# Mutating a nanobody against a DUF2190 family protein

The target was a DUF2190 family protein from Stomatobaculum longum, possibly just one domain of it.

Target sequence: MTAMYEMRGEALDYKNETSADIKAGDIVTLGNKRIAVAGSDIDKNEVGAVHVTGVFAMPKKTASDVIAMGVPLFWDATGIALSGTVEAGYAAAASKAGELTVKVKLVG

Starting nanobody, numbered sequentially along the chain: QVQLQESGGGLVQPGGSLRLSCAASGSLSSFVIIGWYRQAPGKQRELVAAISLDGSTDYADSVKGRFTISRDNAKNTVYLQMNSLKPEDTAVYYCTALARRNLPPYWGQGTQVTVSS

Predicted starting complex, target first:
């Protein structure tokens, strides 16, 4: 057997190697591939937990975007976008044009 | 608690201009999005313009090229410059702001804009 159960994997240890402190609720990127949400404050050079599962309300990059439930979503620096290279997950509920946020189900 | 205060509304003839102001009781850097919505009688509130923390702007199609949203961080104020106004722009205009936290947006009390000959 080449794999053994380790943990549920709802949160991961994350080392803050950035030049700034991370605050609880901040969106962080994992390897420029996907996002996680900081579960606590993580000072620079410290290790803290980041959520890789769950549903979080996040700002839309473009408030006029119409997003249907289930649509794949991406993180674009300051907001959730309909395309991109950093995966956020998918829409947990629809978000109408003019709504400032979308509920994102993280891929985990 | 954040307070948003709109000003600059009024009566204007078609083709005219108005500048709306939204003064925030705190630093604008506390908000990831600040925007303007409008509501005409009997209609749903609709997005007019928004500006994000990084300065990116978004406009409704009906106002592109006529309206400009901007911010002055030193005065904690967001502006909506409205040019080439049409009767269809008549509405109550609301300032709204979304904080970094996952809270409902804050809303101002609104300012009336009437475009009429």
């Amino acid at each position: 057997m080449t794999a053994m159960y380790e943990m549920r994997g709802e949160a991961l240890d994350y080392k803050n190697e950035t030049s700034a402190d991370i605050k609880a609720g901040d969106i962080v990127t994992l390897g420029n591939k996907r996002i996680a949400v900081a579960g606590s404050d993580i000072d620079k050079n410290e290790v803290g937990a980041v959520h890789v599962t769950g549903v979080f309300a996040m700002p839309k990059k473009t408030a006029s975007d119409v997003i249907a439930m289930g649509v794949p979503l991406f993180w674009d620096a300051t907001g959730i976008a309909l395309s991109g290279t950093v995966e956020a997950g998918y829409a947990a509920a629809a978000s109408k044009a003019g709504e400032l946020t979308v509920k994102v189900k993280l891929v985990g | 608690q954040v307070q948003l205060q709109e000003s600059g509304g009024g009566l204007v003839q078609p083709g005219g201009s108005l500048r709306l102001s939204c003064a925030a009781s705190g630093s604008l850097s506390s908000f990831v999005i600040i925007g303007w919505y409008r509501q005409a009688p009997g209609k749903q509130r609709e997005l007019v313009a928004a500006i994000s923390l990084d300065g990116s702007t978004d406009y409704a199609d009906s106002v592109k090229g006529r309206f400009t949203i901007s911010r002055d961080n030193a005065k904690n104020t967001v502006y909506l410059q409205m040019n080439s106004l049409k009767p269809e722009d008549t509405a109550v205009y609301y300032c709204t702001a979304l904080a970094r936290r996952n809270l409902p947006p804050y809303w101002g009390q609104g300012t009336q804009v009437t475009v009429s000959s």

All structures and outcomes described here were computed predictions of the interface, and none was measured.

Design 1. The binder received L to Y at position 98 and R to M at position 101, both in CDR3. L98 had packed against target P59, L100 and T101, while R101 had grazed target A24 and G25. The modelled interaction got weaker, and the starting sequence remained the working design. No reliable pose emerged. Tyrosine may have been too bulky, but the two mutations could not be judged separately.

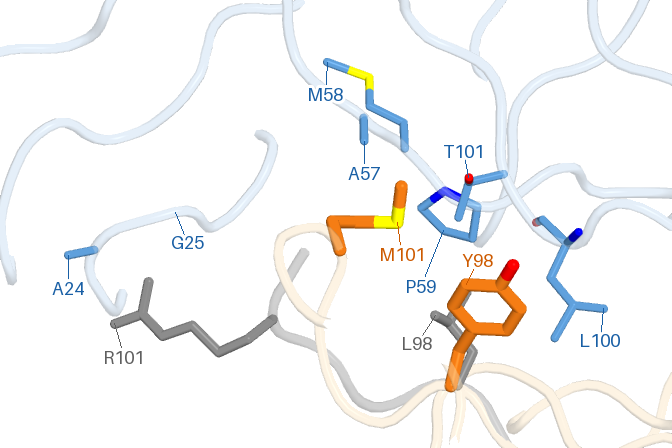
L to Y at 98 and R to M at 101, laid onto the earlier pose near target A24, G25, P59, L100 and T101, with old side chains gray, new ones orange and target residues blue. The close-ups each come from a single predicted structure, whose polar contacts are dashed; some don't hold up in repeat predictions, and the text doesn't count them.

Design 2. In CDR2, the mutations were S to M at position 52 and L to I at position 53. Neither old residue had touched the target consistently. Computed binding went up, and this became the working design. M52 now brushed target K60 through A63, and I53 packed against target T78. Added nonpolar contact probably helped, though neither mutation could be credited alone.

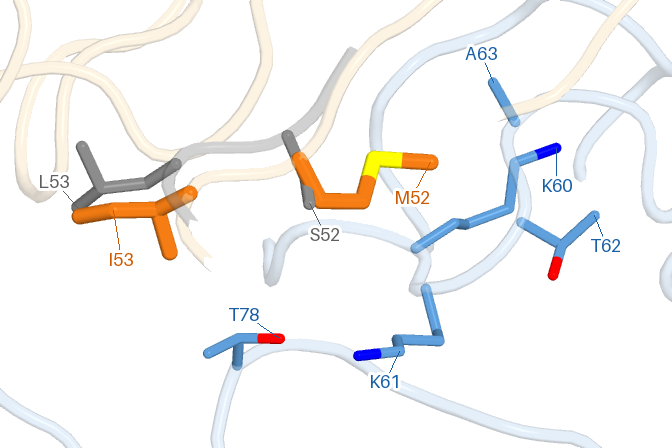
S to M at 52 and L to I at 53, with target K60 through A63 and T78.

Design 3. This design combined D to E at position 58 with L to V at position 98. Binder D58 had rested against target T62 and hydrogen-bonded to the backbone of A63 and S64, as well as to the S64 side chain. Binder L98 had lain against target P59, L100 and T101. The pair ranked far worse and was dropped. With no trustworthy placement of the binder, either an overlong acid or a shortened hydrophobic side chain could have been responsible.

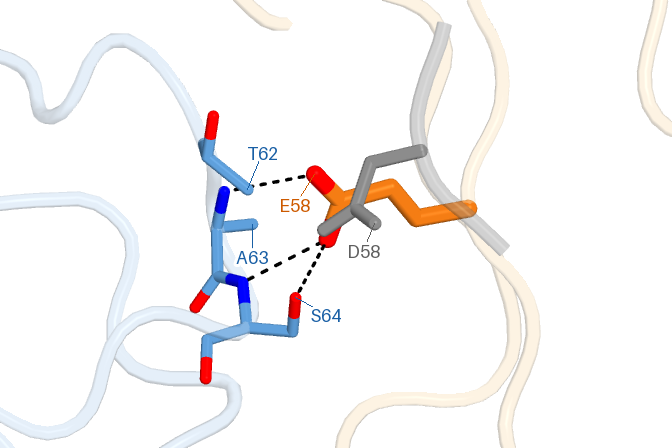
D to E at 58, with target T62, A63 and S64.

Design 4. The mutation was A to G at position 99, a CDR3 residue without lasting target contact. Computed binding stayed about the same, and the working design kept its alanine. Glycine made no consistent contact either, suggesting that the methyl group mattered little to the interface.

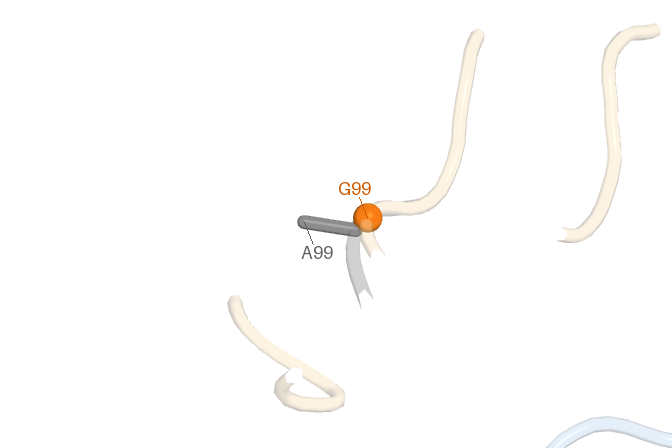
A to G at 99, with no target residue close enough to be drawn.

Design 5. I to E at position 33, in CDR1, was paired with A to L at position 50, in CDR2. I33 had packed against target P59 and L100, and A50 had just reached target A63. By the model, the variant was much less likely to bind, so it was set aside. Its pose was uncertain. A charge against nonpolar residues is usually costly, and leucine may also have crowded the space around position 50.

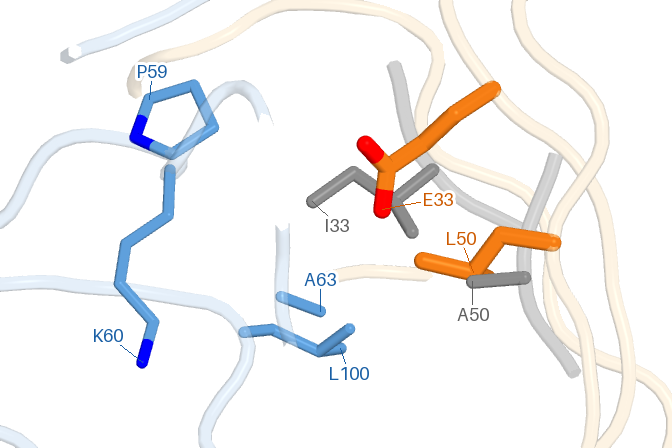
I to E at 33 and A to L at 50, with target P59, K60, A63 and L100.

Design 6. The only mutation was L to I at position 98, where leucine had contacted target P59, L100 and T101. Computed binding fell sharply, and leucine stayed. The model could no longer place the binder with confidence. Isoleucine matches leucine in size but branches nearer the backbone, so this position apparently depended on shape as well as hydrophobicity.

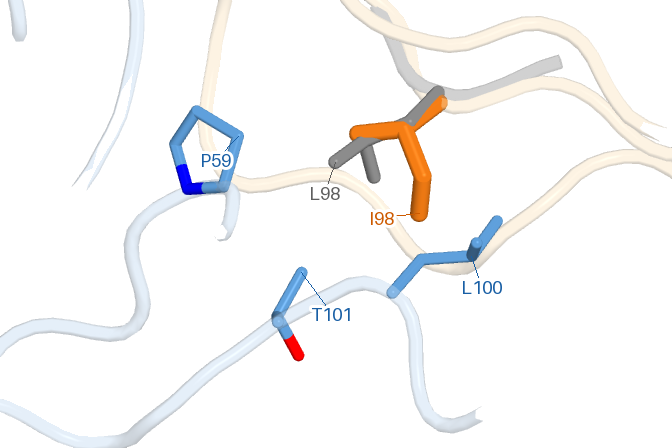
L to I at 98, with target P59, L100 and T101.

Design 7. Next came T to L at position 96, at the base of CDR3, where threonine had lightly touched target L100. The design ranked worse and was not kept. No dependable pose was available to explain this, but the larger side chain may have lacked room.

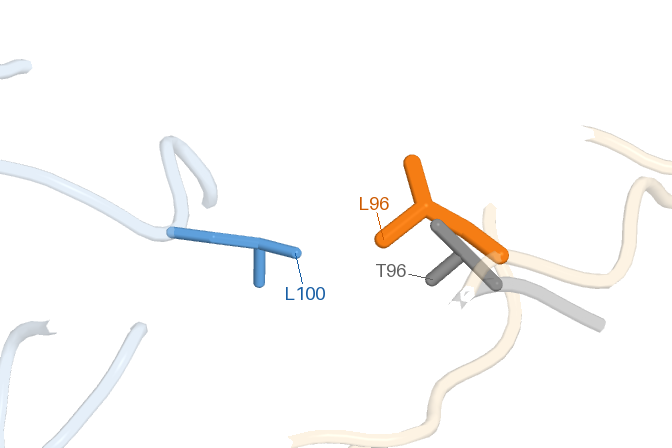
T to L at 96, with target L100.

Design 8. Here the mutation was I to M at position 33, replacing a side chain that had sat against target P59 and L100. The modelled interaction became much weaker, leaving the working design unchanged. The binder had no well-defined placement. Since methionine is also nonpolar, the compact, branched shape of isoleucine probably mattered.

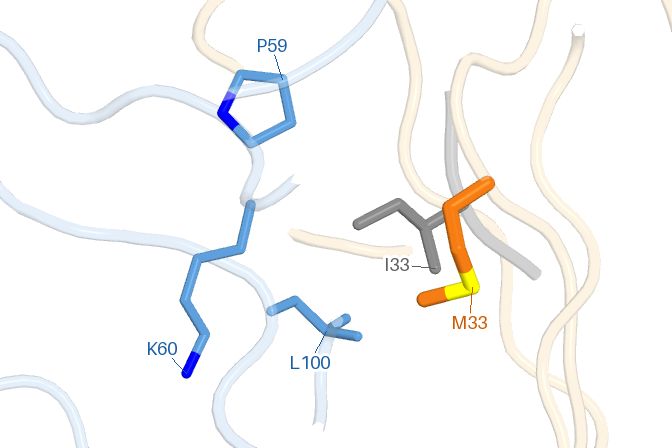
I to M at 33, with target P59, K60 and L100.

Design 9. CDR3 received L to F at position 98 and R to I at position 101. L98 had packed against target P59, L100 and T101, and R101 had skimmed target K23, A24 and D26. This combination ranked far worse and was discarded. It gave no convincing pose. The result fitted a preference for leucine at 98, although losing a positive charge near target D26 could also have contributed.

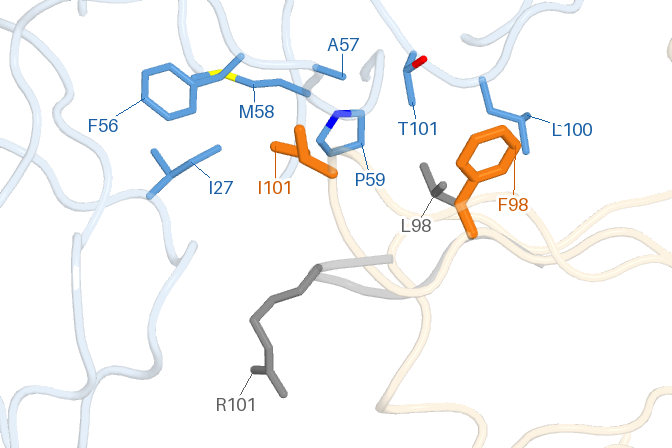
L to F at 98 and R to I at 101, laid onto the earlier pose near target I27, F56 through P59, L100 and T101.

Design 10. The mutations were D to W at position 54, in CDR2, and L to P at position 103, in CDR3. D54 had formed a salt bridge with target K61 and leaned on T78, while L103 had packed against target A57. Computed binding dropped steeply, and neither mutation was retained. The arrangement of the complex was unresolved. Tryptophan removed a charge partner for the lysine and proline restricted the loop backbone, so either might have done the damage.

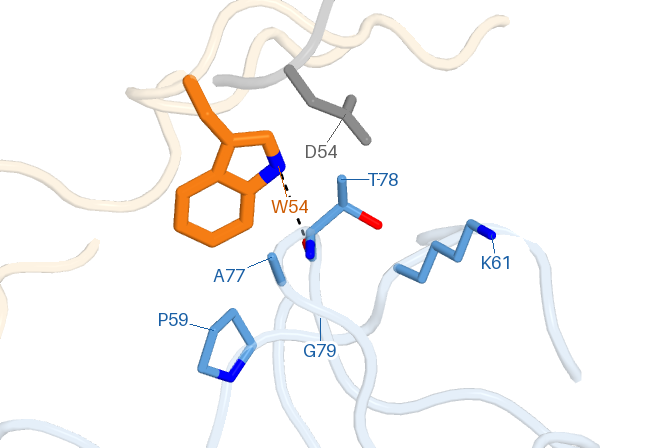
D to W at 54, with target P59, K61, A77, T78 and G79.

Design 11. The mutation was M to F at position 52, where methionine had made glancing contact with target K60 through A63. The model rated the variant much less likely to bind, and methionine was kept. No credible pose resulted. A rigid ring may not have fitted a space that accommodated small serine or flexible methionine.

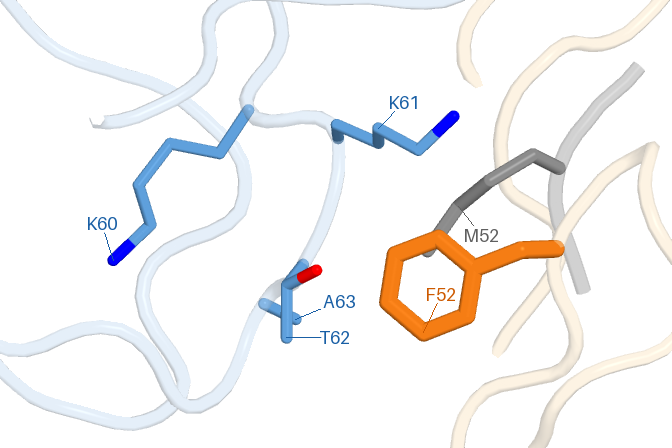
M to F at 52, with target K60 through A63.

Design 12. V to W at position 32, in CDR1, came with I to T at position 53. V32 had rested on target P59, and I53 on target T78. The modelled interaction weakened greatly, so the working design stood. The binder's position was left in doubt. Excess bulk at 32 and reduced nonpolar surface at 53 were both plausible causes.

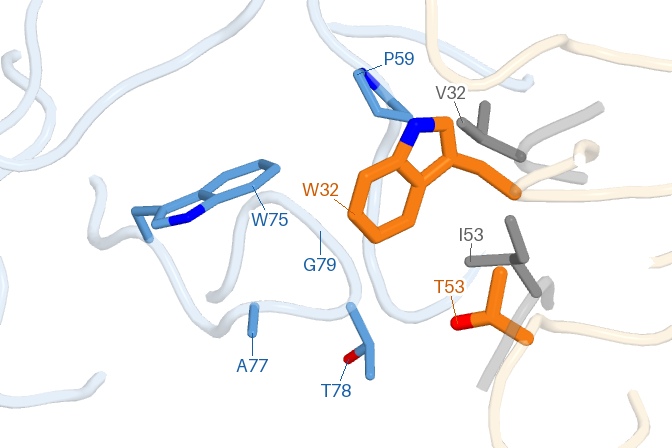
V to W at 32 and I to T at 53, with target P59, W75, A77, T78 and G79.

Design 13. This design carried D to S at position 58 alone. The aspartate had touched target T62 and hydrogen-bonded to A63 and S64. It ranked far worse, and the mutation was rejected. The model did not settle on a pose. Serine is shorter and uncharged, and probably could not replace a carboxylate accepting hydrogen bonds from the target loop.

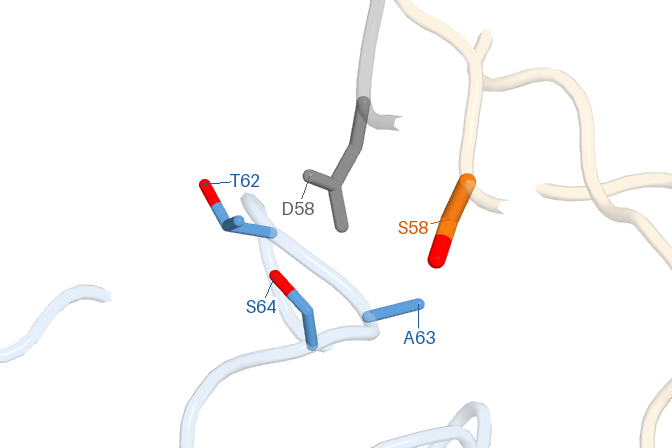
D to S at 58, with target T62, A63 and S64.

Design 14. The mutation was T to Q at position 96, where threonine had been in slight contact with target L100. Computed binding went down, and threonine remained. Again the pose was unreliable. Both a polar and a nonpolar larger residue had now fared worse here, hinting at limited space or a need for threonine's branched shape.

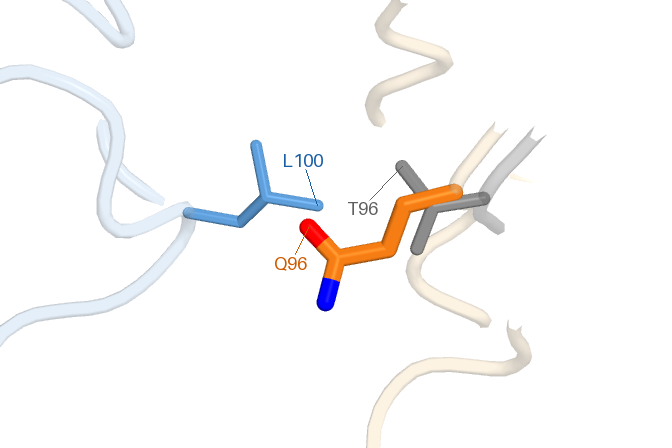
T to Q at 96, with target L100.

Design 15. In CDR2, the mutation was S to D at position 56, where serine had only grazed target K61. The modelled interaction got stronger, and the variant became the working design. D56 formed a salt bridge with K61, the lysine that binder D54 also engaged. Extra negative charge beside this positive side chain was the likely explanation.

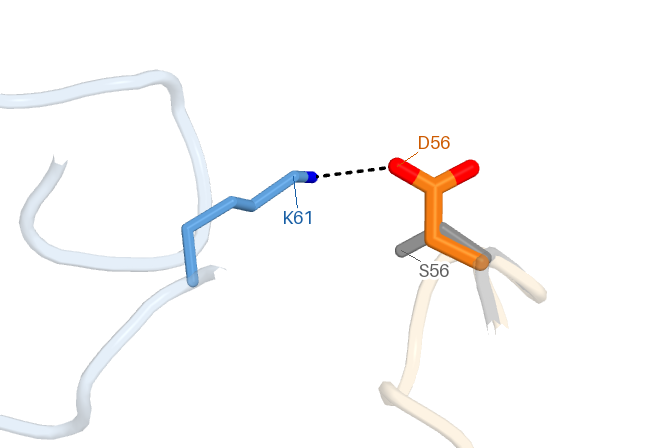
S to D at 56, with target K61.

Design 16. The mutation was P to Q at position 105, in CDR3, where proline had packed against target L100. By the model, this design was far more likely to bind, and it was carried forward as the working design. Q105 still packed against L100, so its own contacts did not explain the gain. Elsewhere, binder L103 gained packing against target M58 and P59, while binder I33 lost its packing with P59 and binder Y37 its packing with L100. Removing proline's backbone constraint may have let CDR3 settle more favorably.

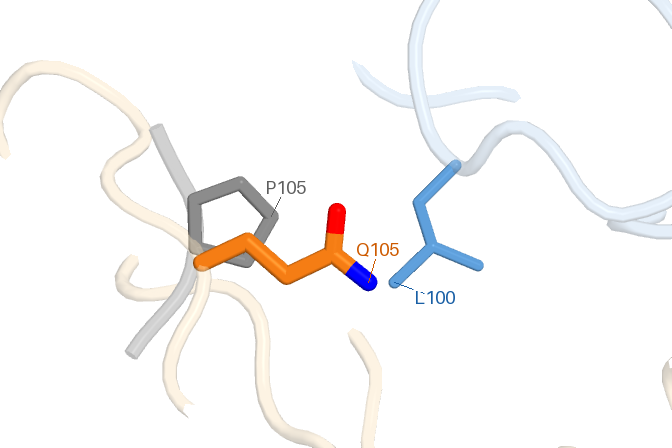
P to Q at 105, with target L100.

Design 17. This design had D to S at position 54. The aspartate had made a salt bridge with target K61 and both hydrogen-bonded to and packed against target T78. The variant ranked worse and was not adopted. S54 kept the packing but lost the salt bridge and hydrogen bond, suggesting that these mattered even with D56 nearby.

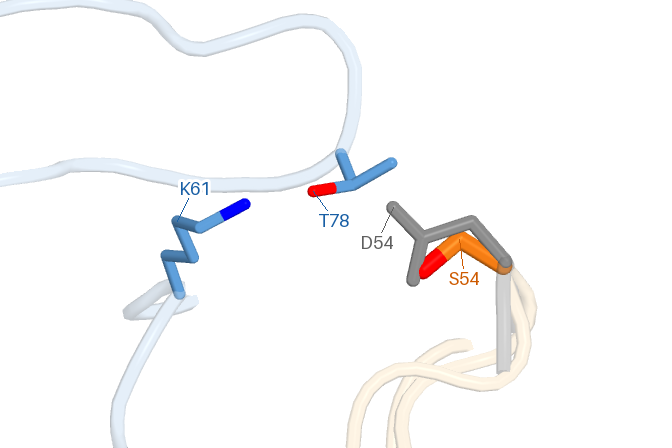
D to S at 54, with target K61 and T78.

Design 18. CDR3 received R to H at position 101 and L to N at position 103. In the working design, R101 had formed a salt bridge with target D26 and a hydrogen bond to the A24 backbone, and L103 had lain along target A57, M58 and P59. Computed binding went far down, and both mutations were dropped. H101 packed against target K23 and hydrogen-bonded to D26, while N103 hydrogen-bonded to the target A57 backbone. These contacts apparently did not make up for the lost salt bridge and nonpolar packing, though each mutation's share was unknown.

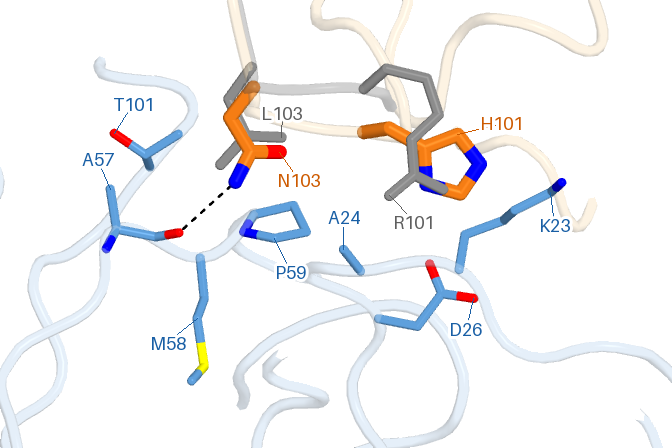
R to H at 101 and L to N at 103, with target K23, A24, D26, A57, M58, P59 and T101.

The best overall was design 16, which ranked far better than the start and had a confidently predicted interface. It carried S to M at position 52, L to I at 53, S to D at 56 and P to Q at 105.

Final sequence: QVQLQESGGGLVQPGGSLRLSCAASGSLSSFVIIGWYRQAPGKQRELVAAIMIDGDTDYADSVKGRFTISRDNAKNTVYLQMNSLKPEDTAVYYCTALARRNLPQYWGQGTQVTVSS

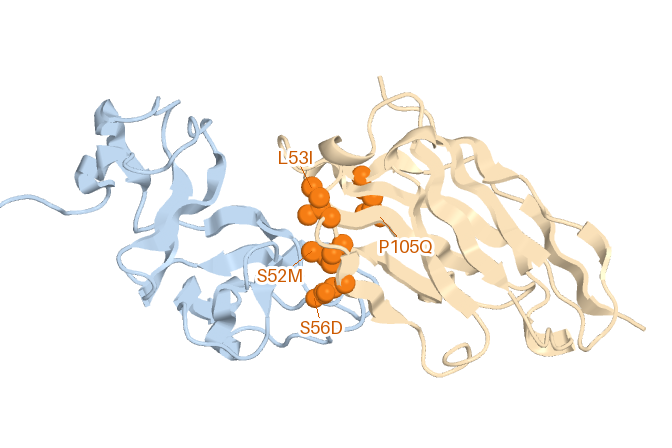
The whole final complex, with the target pale blue, the binder pale orange and the side chains that differ from the start as orange spheres.

Against this target, the predictions favored closely fitting nonpolar side chains on the surface around its P59 and L100. Binder L98 and I33 were sensitive even to conservative replacement, and V32 and L103 added packing. Glutamine was preferred to proline at binder position 105, perhaps for loop freedom. Framework residues Y37 and L47 also contacted target G98, although neither was varied.

Around the target loop from K61 to S64, the predictions favored aspartates: binder D54 and D56 paired with K61, and D58 hydrogen-bonded to A63 and S64. Binder M52 and I53, introduced together, supplied packing near target K61 and T78. Binder R101 offered a positive partner for target D26, though its contribution was never isolated. The changes to avoid, by these predictions, were removing the acids at binder positions 54 and 58, enlarging T96, placing a rigid ring at 52, and reshaping the side chains at 33 and 98.